# Designing a minibinder for ribosome-binding factor A

The only histidine in ribosome-binding factor A lies on a strand, beside a glutamate and near two helices. This part of the target is the setting for our work on a 75-residue, three-helix minibinder.

Target sequence: MANDIKLERAQSTILRELNLILQREFPDSEFVNSISVHEVRLTNDMSQAKVYYSSMDSEANLGDIEEELKEYAKEIRMLLASRVEMRSVPELKFEYDKSLENANKIEEILKEIK

Starting binder: HSERERRRLLRIIDKLEEYAKEIPHEELREFFQALVERARRAQTPEQKEFFIREFLKHFHALKPEAAEELMRELQ

Backbone model:
């Protein structure tokens, strides 16, 4: 119970701070500044975090996004470390959130049947 | 406190699941069902709420009164 609350709070904090970092700290990036983080899942020992994301640009090439994230990964983690009160900042693993992949197509379908 | 909030969000997610199952259009149904799954898997109330709001944003086009009622339950 107490560990679950601590884990949930850490995940929420990381989620918020990552969105701020991606939005504000890379204004010249091609893709990173358009990423929205939707979920952070920590391991119980808080050593690793899976970061589920989508791009606000639905036409963006996922491979290019992944390469830019790899290029910036160390800097993103450094910035996170400066913004959160954690003894050790987790390693970040970015995974695309496929549940939002087709939002534009879905909106077009909705316009036709409404 | 936290458990009450989690239970409230789970009740809302259950309602979303029931609405999603009844969508006849296959691609729409699959999209809405995926959002339900993400909401259930999310580990924090904030993350669950995000996927609930995404569901309701798009679902409003199908059932605006139901979407508005459920949005009020979030608040």
């Amino acid at each position: 119970m107490a560990n679950d609350i601590k884990l949930e709070r850490a995940q929420s904090t990381i989620l918020r701070e990552l969105n701020l970092i991606l939005q504000r700290e890379f204004p010249d990036s091609e893709f990173v500044n358009s990423i929205s983080v939707h979920e952070v899942r920590l391991t119980n020992d808080m050593s690793q975090a899976k970061v589920y994301y989508s791009s606000m640009d639905s036409e963006a090439n996922l491979g290019d996004i992944e390469e830019e994230l790899k290029e910036y990964a160390k800097e993103i983690r450094m910035l996170l470390a400066s913004r959160v009160e954690m003894r050790s900042v987790p390693e970040l693993k970015f995974e695309y959130d496929k549940s939002l992949e087709n939002a534009n197509k879905i909106e077009e379908i909705l316009k036709e049947i409404k | 406190h936290s458990e009450r909030e989690r239970r409230r969000l789970l009740r809302i997610i259950d309602k979303l699941e029931e609405y999603a199952k009844e969508i006849p259009h296959e691609e729409l149904r699959e999209f809405f069902q995926a959002l339900v799954e993400r909401a259930r898997r999310a580990q924090t109330p904030e993350q669950k709420e995000f996927f609930i709001r995404e569901f309701l944003k798009h679902f409003h086009a199908l059932k605006p009164e139901a979407a508005e009622e459920l949005m009020r339950e979030l608040q």

The structures and binding effects described here, however believable, are computed rather than measured. Each round mutates the current lead, initially the starting binder, which has no reliably predicted position on the target.

## Round 1: L28F, E46D and L62A

L28F enlarges a side chain in binder helix 2, while E46D and L62A shorten two in helix 3. None of the original residues has an assignable target contact. By the model's reckoning, the variant is a weaker binder than the current lead. It also lacks a dependable pose, so contacts cannot explain the decline.

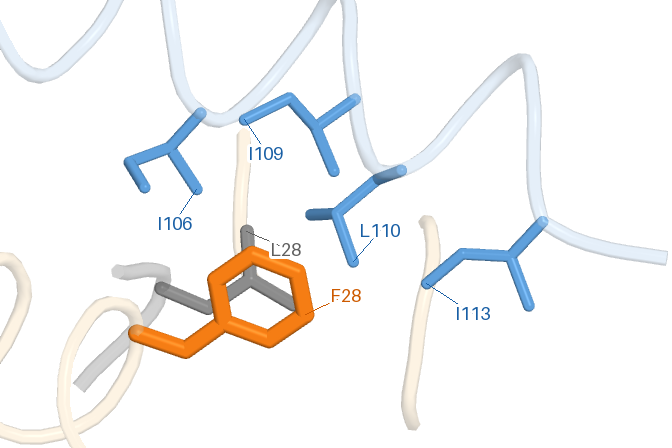
L28F near target Ile106, Ile109, Leu110 and Ile113, with the old side chain gray, the new one orange and target residues blue. Each close-up shows one of several predicted models, with close polar atoms joined by dashes; some don't hold up in repeat predictions, and the text doesn't count them.

## Round 2: L28M and F50H

Binder Leu28 becomes a flexible methionine, and Phe50 in helix 3 a more polar histidine. Neither has a known partner. All told, the variant is predicted to bind more weakly. Its placement stays uncertain, and either mutation could be responsible.

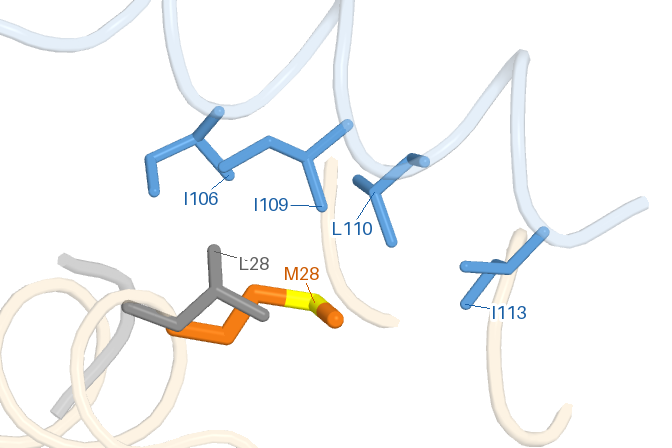
L28M with target Ile106, Ile109, Leu110 and Ile113.

## Round 3: Q43R

This mutation puts a positive charge on the binder loop between helices 2 and 3, where Gln43 has no defined contact. Predicted affinity stays about level, and no clear binding arrangement emerges.

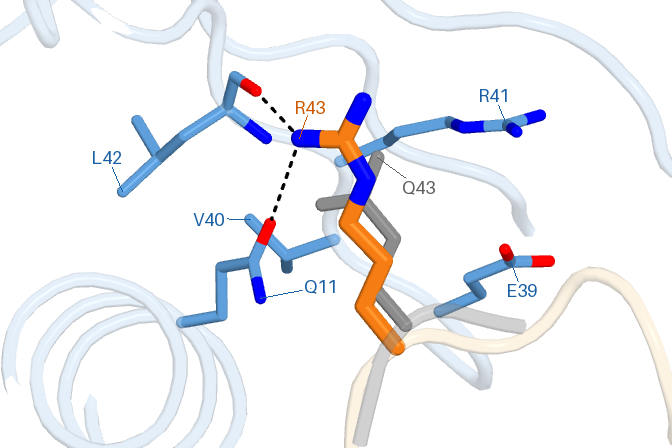
Q43R with target Gln11, Glu39, Val40, Arg41 and Leu42.

## Round 4: P45V and A61Q

Binder Pro45 and Ala61, near opposite ends of helix 3 and without established partners, become valine and glutamine. The pair seems roughly inconsequential for predicted binding. The complex remains ill-defined.

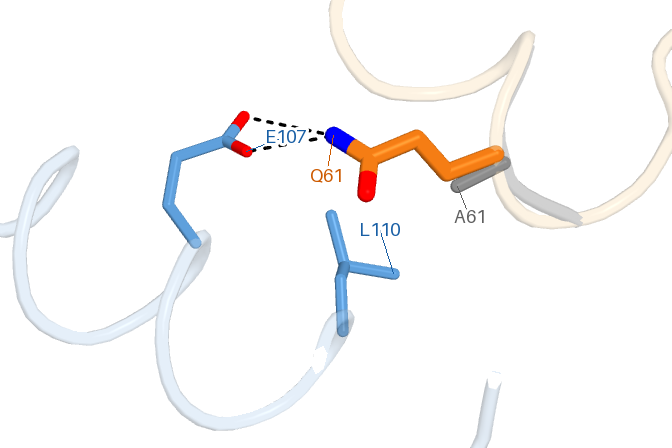
A61Q with target Glu107 and Leu110, the old binder superimposed on the new pose.

## Round 5: E54T

E54T removes a negative charge from the middle of binder helix 3, where no contact can yet be assigned. On evaluation, this binder is expected to bind about as strongly as the current lead. It too finds no settled position.

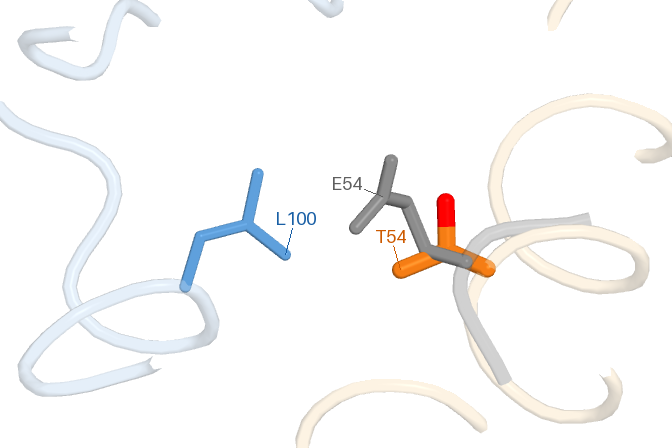
E54T beside target Leu100.

## Round 6: R41G and Q43M

Binder Arg41, at the end of helix 2, becomes glycine, and loop residue Gln43 becomes methionine. Neither has an identified partner. With both included, the binder is expected to underperform the current lead. Glycine may loosen the helix, but no trustworthy pose is available to support that idea.

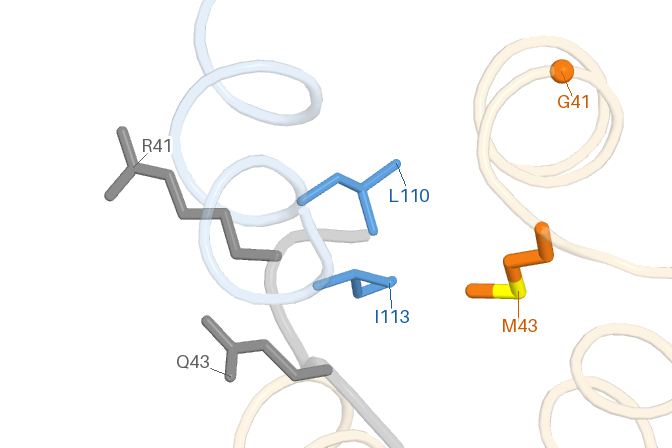
Q43M and R41G with target Leu110 and Ile113, the old binder overlaid on the new pose.

## Round 7: F31H and F51W

Two binder phenylalanines without defined contacts change, to histidine in helix 2 and tryptophan in helix 3. By the model's reckoning, the variant is about as good a binder as the current lead. Its pose is still unresolved, and the starting design remains the lead.

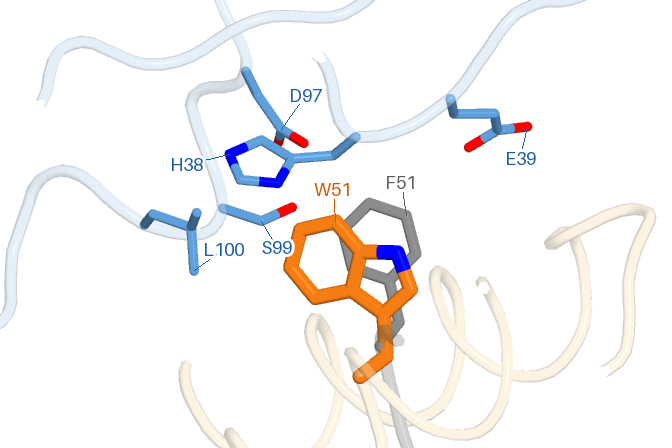
F51W with target His38, Glu39, Asp97, Ser99 and Leu100.

## Round 8: T44L, F51W and H58F

F51W returns, joined by hydrophobic replacements for binder Thr44 in the loop and His58 in helix 3. The original residues have no assignable contacts. All told, the variant is predicted to bind more strongly, and it becomes the current lead.

A credible pose now appears. Leu44 rests against target Glu8, Gln11 and Ser12. Trp51 covers target His38, Asp97, Ser99 and Leu100, while Phe58 meets Ala103, Glu107 and Leu110. Burying nonpolar surface at these separate points plausibly fixes the binder's orientation. No mutation can take individual credit, and F51W brought no gain when paired with F31H.

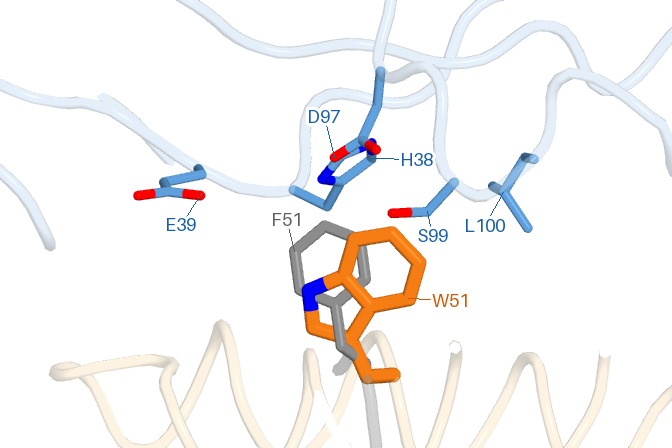
F51W among target His38, Glu39, Asp97, Ser99 and Leu100.

## Round 9: K21R

Binder Lys21, in helix 1, makes no persistent contact with the target. With arginine in its place, computed affinity stays about level. Arginine finds no steady partner either, as suits a charge-preserving swap outside the interface. The lead keeps lysine.

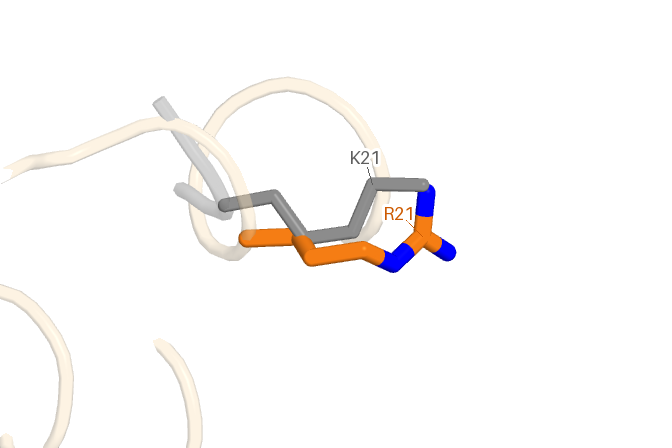
K21R, with no target residue close enough to draw.

## Round 10: H25F, L28F and L44Y

Three binder positions receive bulky rings. Loop residue His25 touches target Ile109, Leu28 nestles against Ile106, Ile109 and Leu110, and Leu44 lies on Glu8, Gln11 and Ser12. The combination appears highly unfavorable to predicted binding.

The pose is no longer reliable. The rings may crowd surfaces that fit smaller side chains. Leu28 has now been replaced in three poorer variants, though never alone.

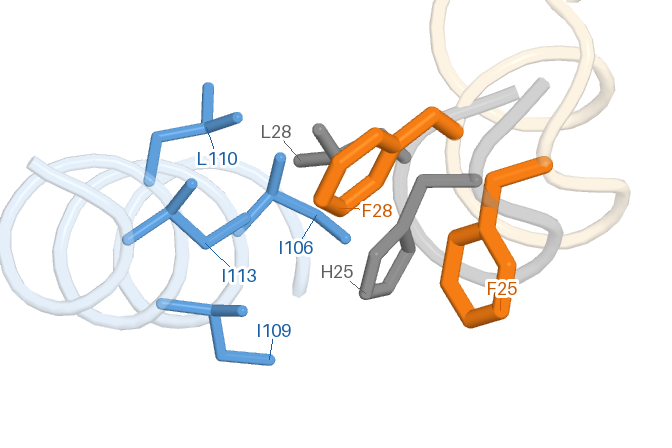
L28F and H25F with target Ile106, Ile109, Leu110 and Ile113.

## Round 11: A42S and Q43R

In the binder loop, Ala42 has no lasting target contact and Gln43 only grazes target Glu8. With serine and arginine substituted, the binder is expected to bind more weakly than the current lead.

Its placement becomes uncertain, which such sparse contacts do not explain. Q43R was neutral earlier, but in a design with no defined pose, so the blame cannot simply fall on A42S.

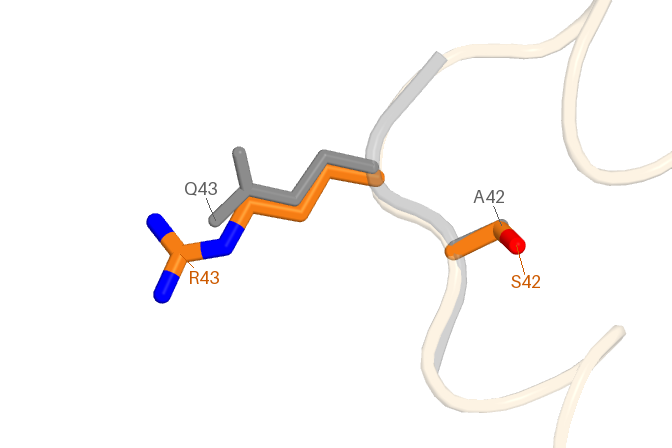
Q43R and A42S, with the variant laid onto the earlier design's pose and no target residue near enough to draw.

## Round 12: R38L, E46N and F50V

Binder Arg38, in helix 2, forms salt bridges with target Glu39 and Asp97 and a hydrogen bond to Ser99. Binder Glu46 pairs with target Arg16 and hydrogen-bonds to Ser12, while Phe50 lies against His38 and Leu100. With all three mutations included, the binder is predicted to fall far short of the current lead.

No dependable pose survives. Leucine and asparagine cannot form salt bridges, and valine offers less surface than phenylalanine, so several losses probably add up.

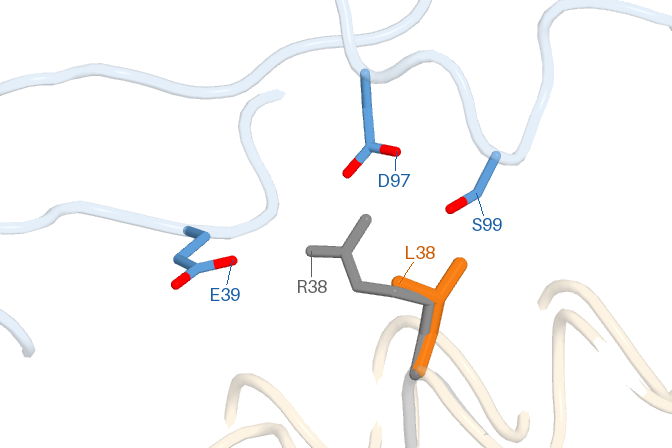
R38L with target Glu39, Asp97 and Ser99, the variant laid onto the earlier design's pose.

## Round 13: L44K, W51R and E54K

Three binder positions become positively charged. Leu44 contacts target Glu8, Gln11 and Ser12; Trp51 spans His38, Asp97, Ser99 and Leu100; and Glu54 just brushes Leu100. By the model's reckoning, the variant is a much weaker binder than the current lead.

It has no convincing pose. Although target acids lie nearby, flexible charged side chains probably substitute poorly for the nonpolar packing of leucine and tryptophan.

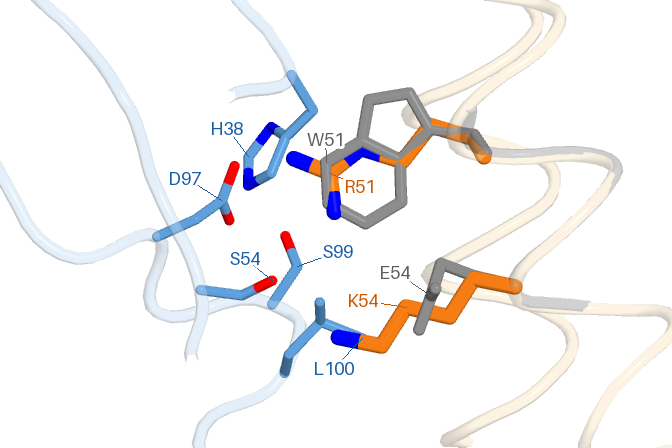
W51R and E54K with target His38, Ser54, Asp97, Ser99 and Leu100, the variant laid onto the earlier design's pose.

## Round 14: Q47G

Binder Gln47, early in helix 3, presses against target Leu15 and Glu39. Glycine removes that side chain. All told, the variant is predicted to bind far more strongly, and it becomes the current lead.

Gly47 makes only a glancing contact with target His38, and packing against target Ser12 passes from binder Leu44 to Glu46. Because glycine adds almost no surface, the likely gain is relief of crowding, or of the cost of burying a polar amide.

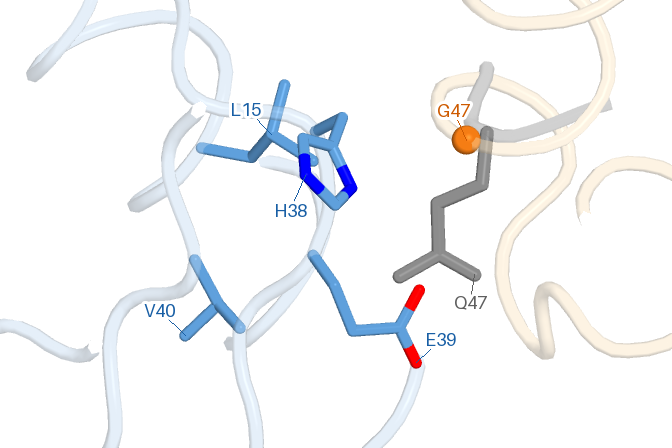
Q47G with target Leu15, His38, Glu39 and Val40.

## Round 15: F31L and G47T

Binder Phe31, which leans on target Ile106, becomes leucine. Gly47, scarcely in reach of target His38, becomes threonine. Predicted affinity rises, and both mutations enter the current lead.

Leu31 contacts target Asn102, Lys105 and Ile106. Thr47 fits against target His38 and Glu39 and hydrogen-bonds to the His38 backbone. Binder Phe32 and Leu35 also reach target Ile106, and binder Arg6 gains a salt bridge to Glu8. In exchange, binder His25 leaves Ile109, Glu27 loses its salt bridge to Lys105, and Glu46 stops packing against Ser12. Better helix packing and the new hydrogen bond may both contribute, but this round cannot separate them.

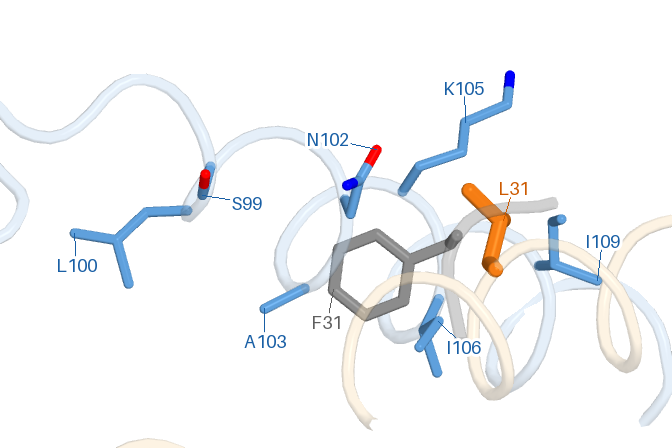
F31L with target Ser99, Leu100, Asn102, Ala103, Lys105, Ile106 and Ile109.

## Round 16: T47I

Binder Thr47 touches target His38 and Glu39 and bonds to the His38 backbone. Isoleucine keeps its branching but exchanges the hydroxyl for a larger, nonpolar group. The mutation appears strongly unfavorable to predicted binding.

Ile47 retains only packing against His38. Binder Leu44 also loses target Glu8 and Gln11, and Glu46 loses its hydrogen bond to Ser12. Together, the variants suggest a tight space that accepts glycine or threonine, whereas glutamine and isoleucine are too bulky.

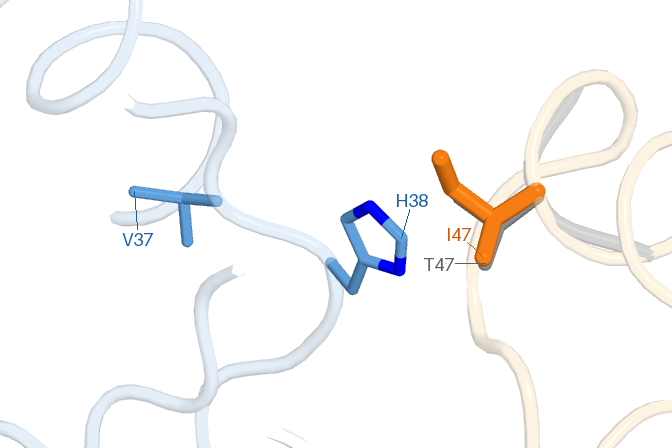
T47I with target Val37 and His38, the old binder superimposed on the new pose.

## The resulting design

The best design comes from round 15 and carries F31L, T44L, Q47T, F51W and H58F. It has a confidently modelled interface and is predicted to bind far better than the starting binder.

Final binder: HSERERRRLLRIIDKLEEYAKEIPHEELRELFQALVERARRAQLPETKEFWIREFLKFFHALKPEAAEELMRELQ

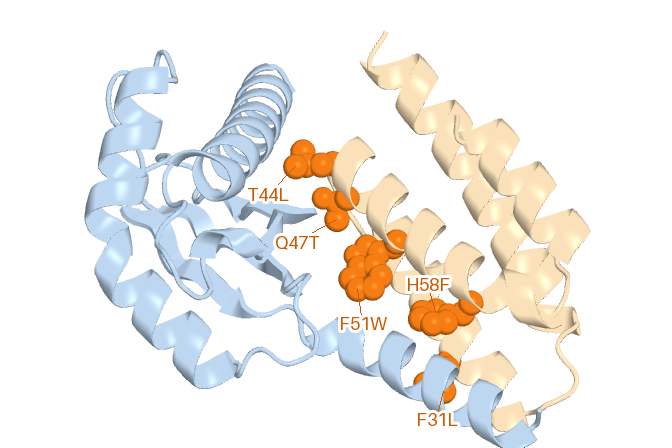
The final complex, with the target pale blue, the binder pale orange and side chains that differ from the start as orange spheres.

## What the predictions favor

Along the target helix bearing Ile106, Ile109 and Leu110, the predictions favor a nonpolar face, supplied by binder Leu28, Leu31, Phe32, Leu35, Phe58 and Leu62. Around target His38 and Leu100, they favor the aromatic binder residues Phe50 and Trp51, with Arg38 pairing with target Glu39 and Asp97. At the target's first helix, binder Leu44 provides packing, Glu46 bonds to Ser12 and Arg6 pairs with Glu8.

The clearest preference, supported by single mutations, is for a small side chain at binder position 47, where threonine can also bond to the target backbone. Avoid glutamine or isoleucine there. Evidence from combined mutations also argues against adding rings at binder positions 25, 28 and 44, placing positive charges at 44 and 51, or giving up Arg38, Glu46 and Phe50 together.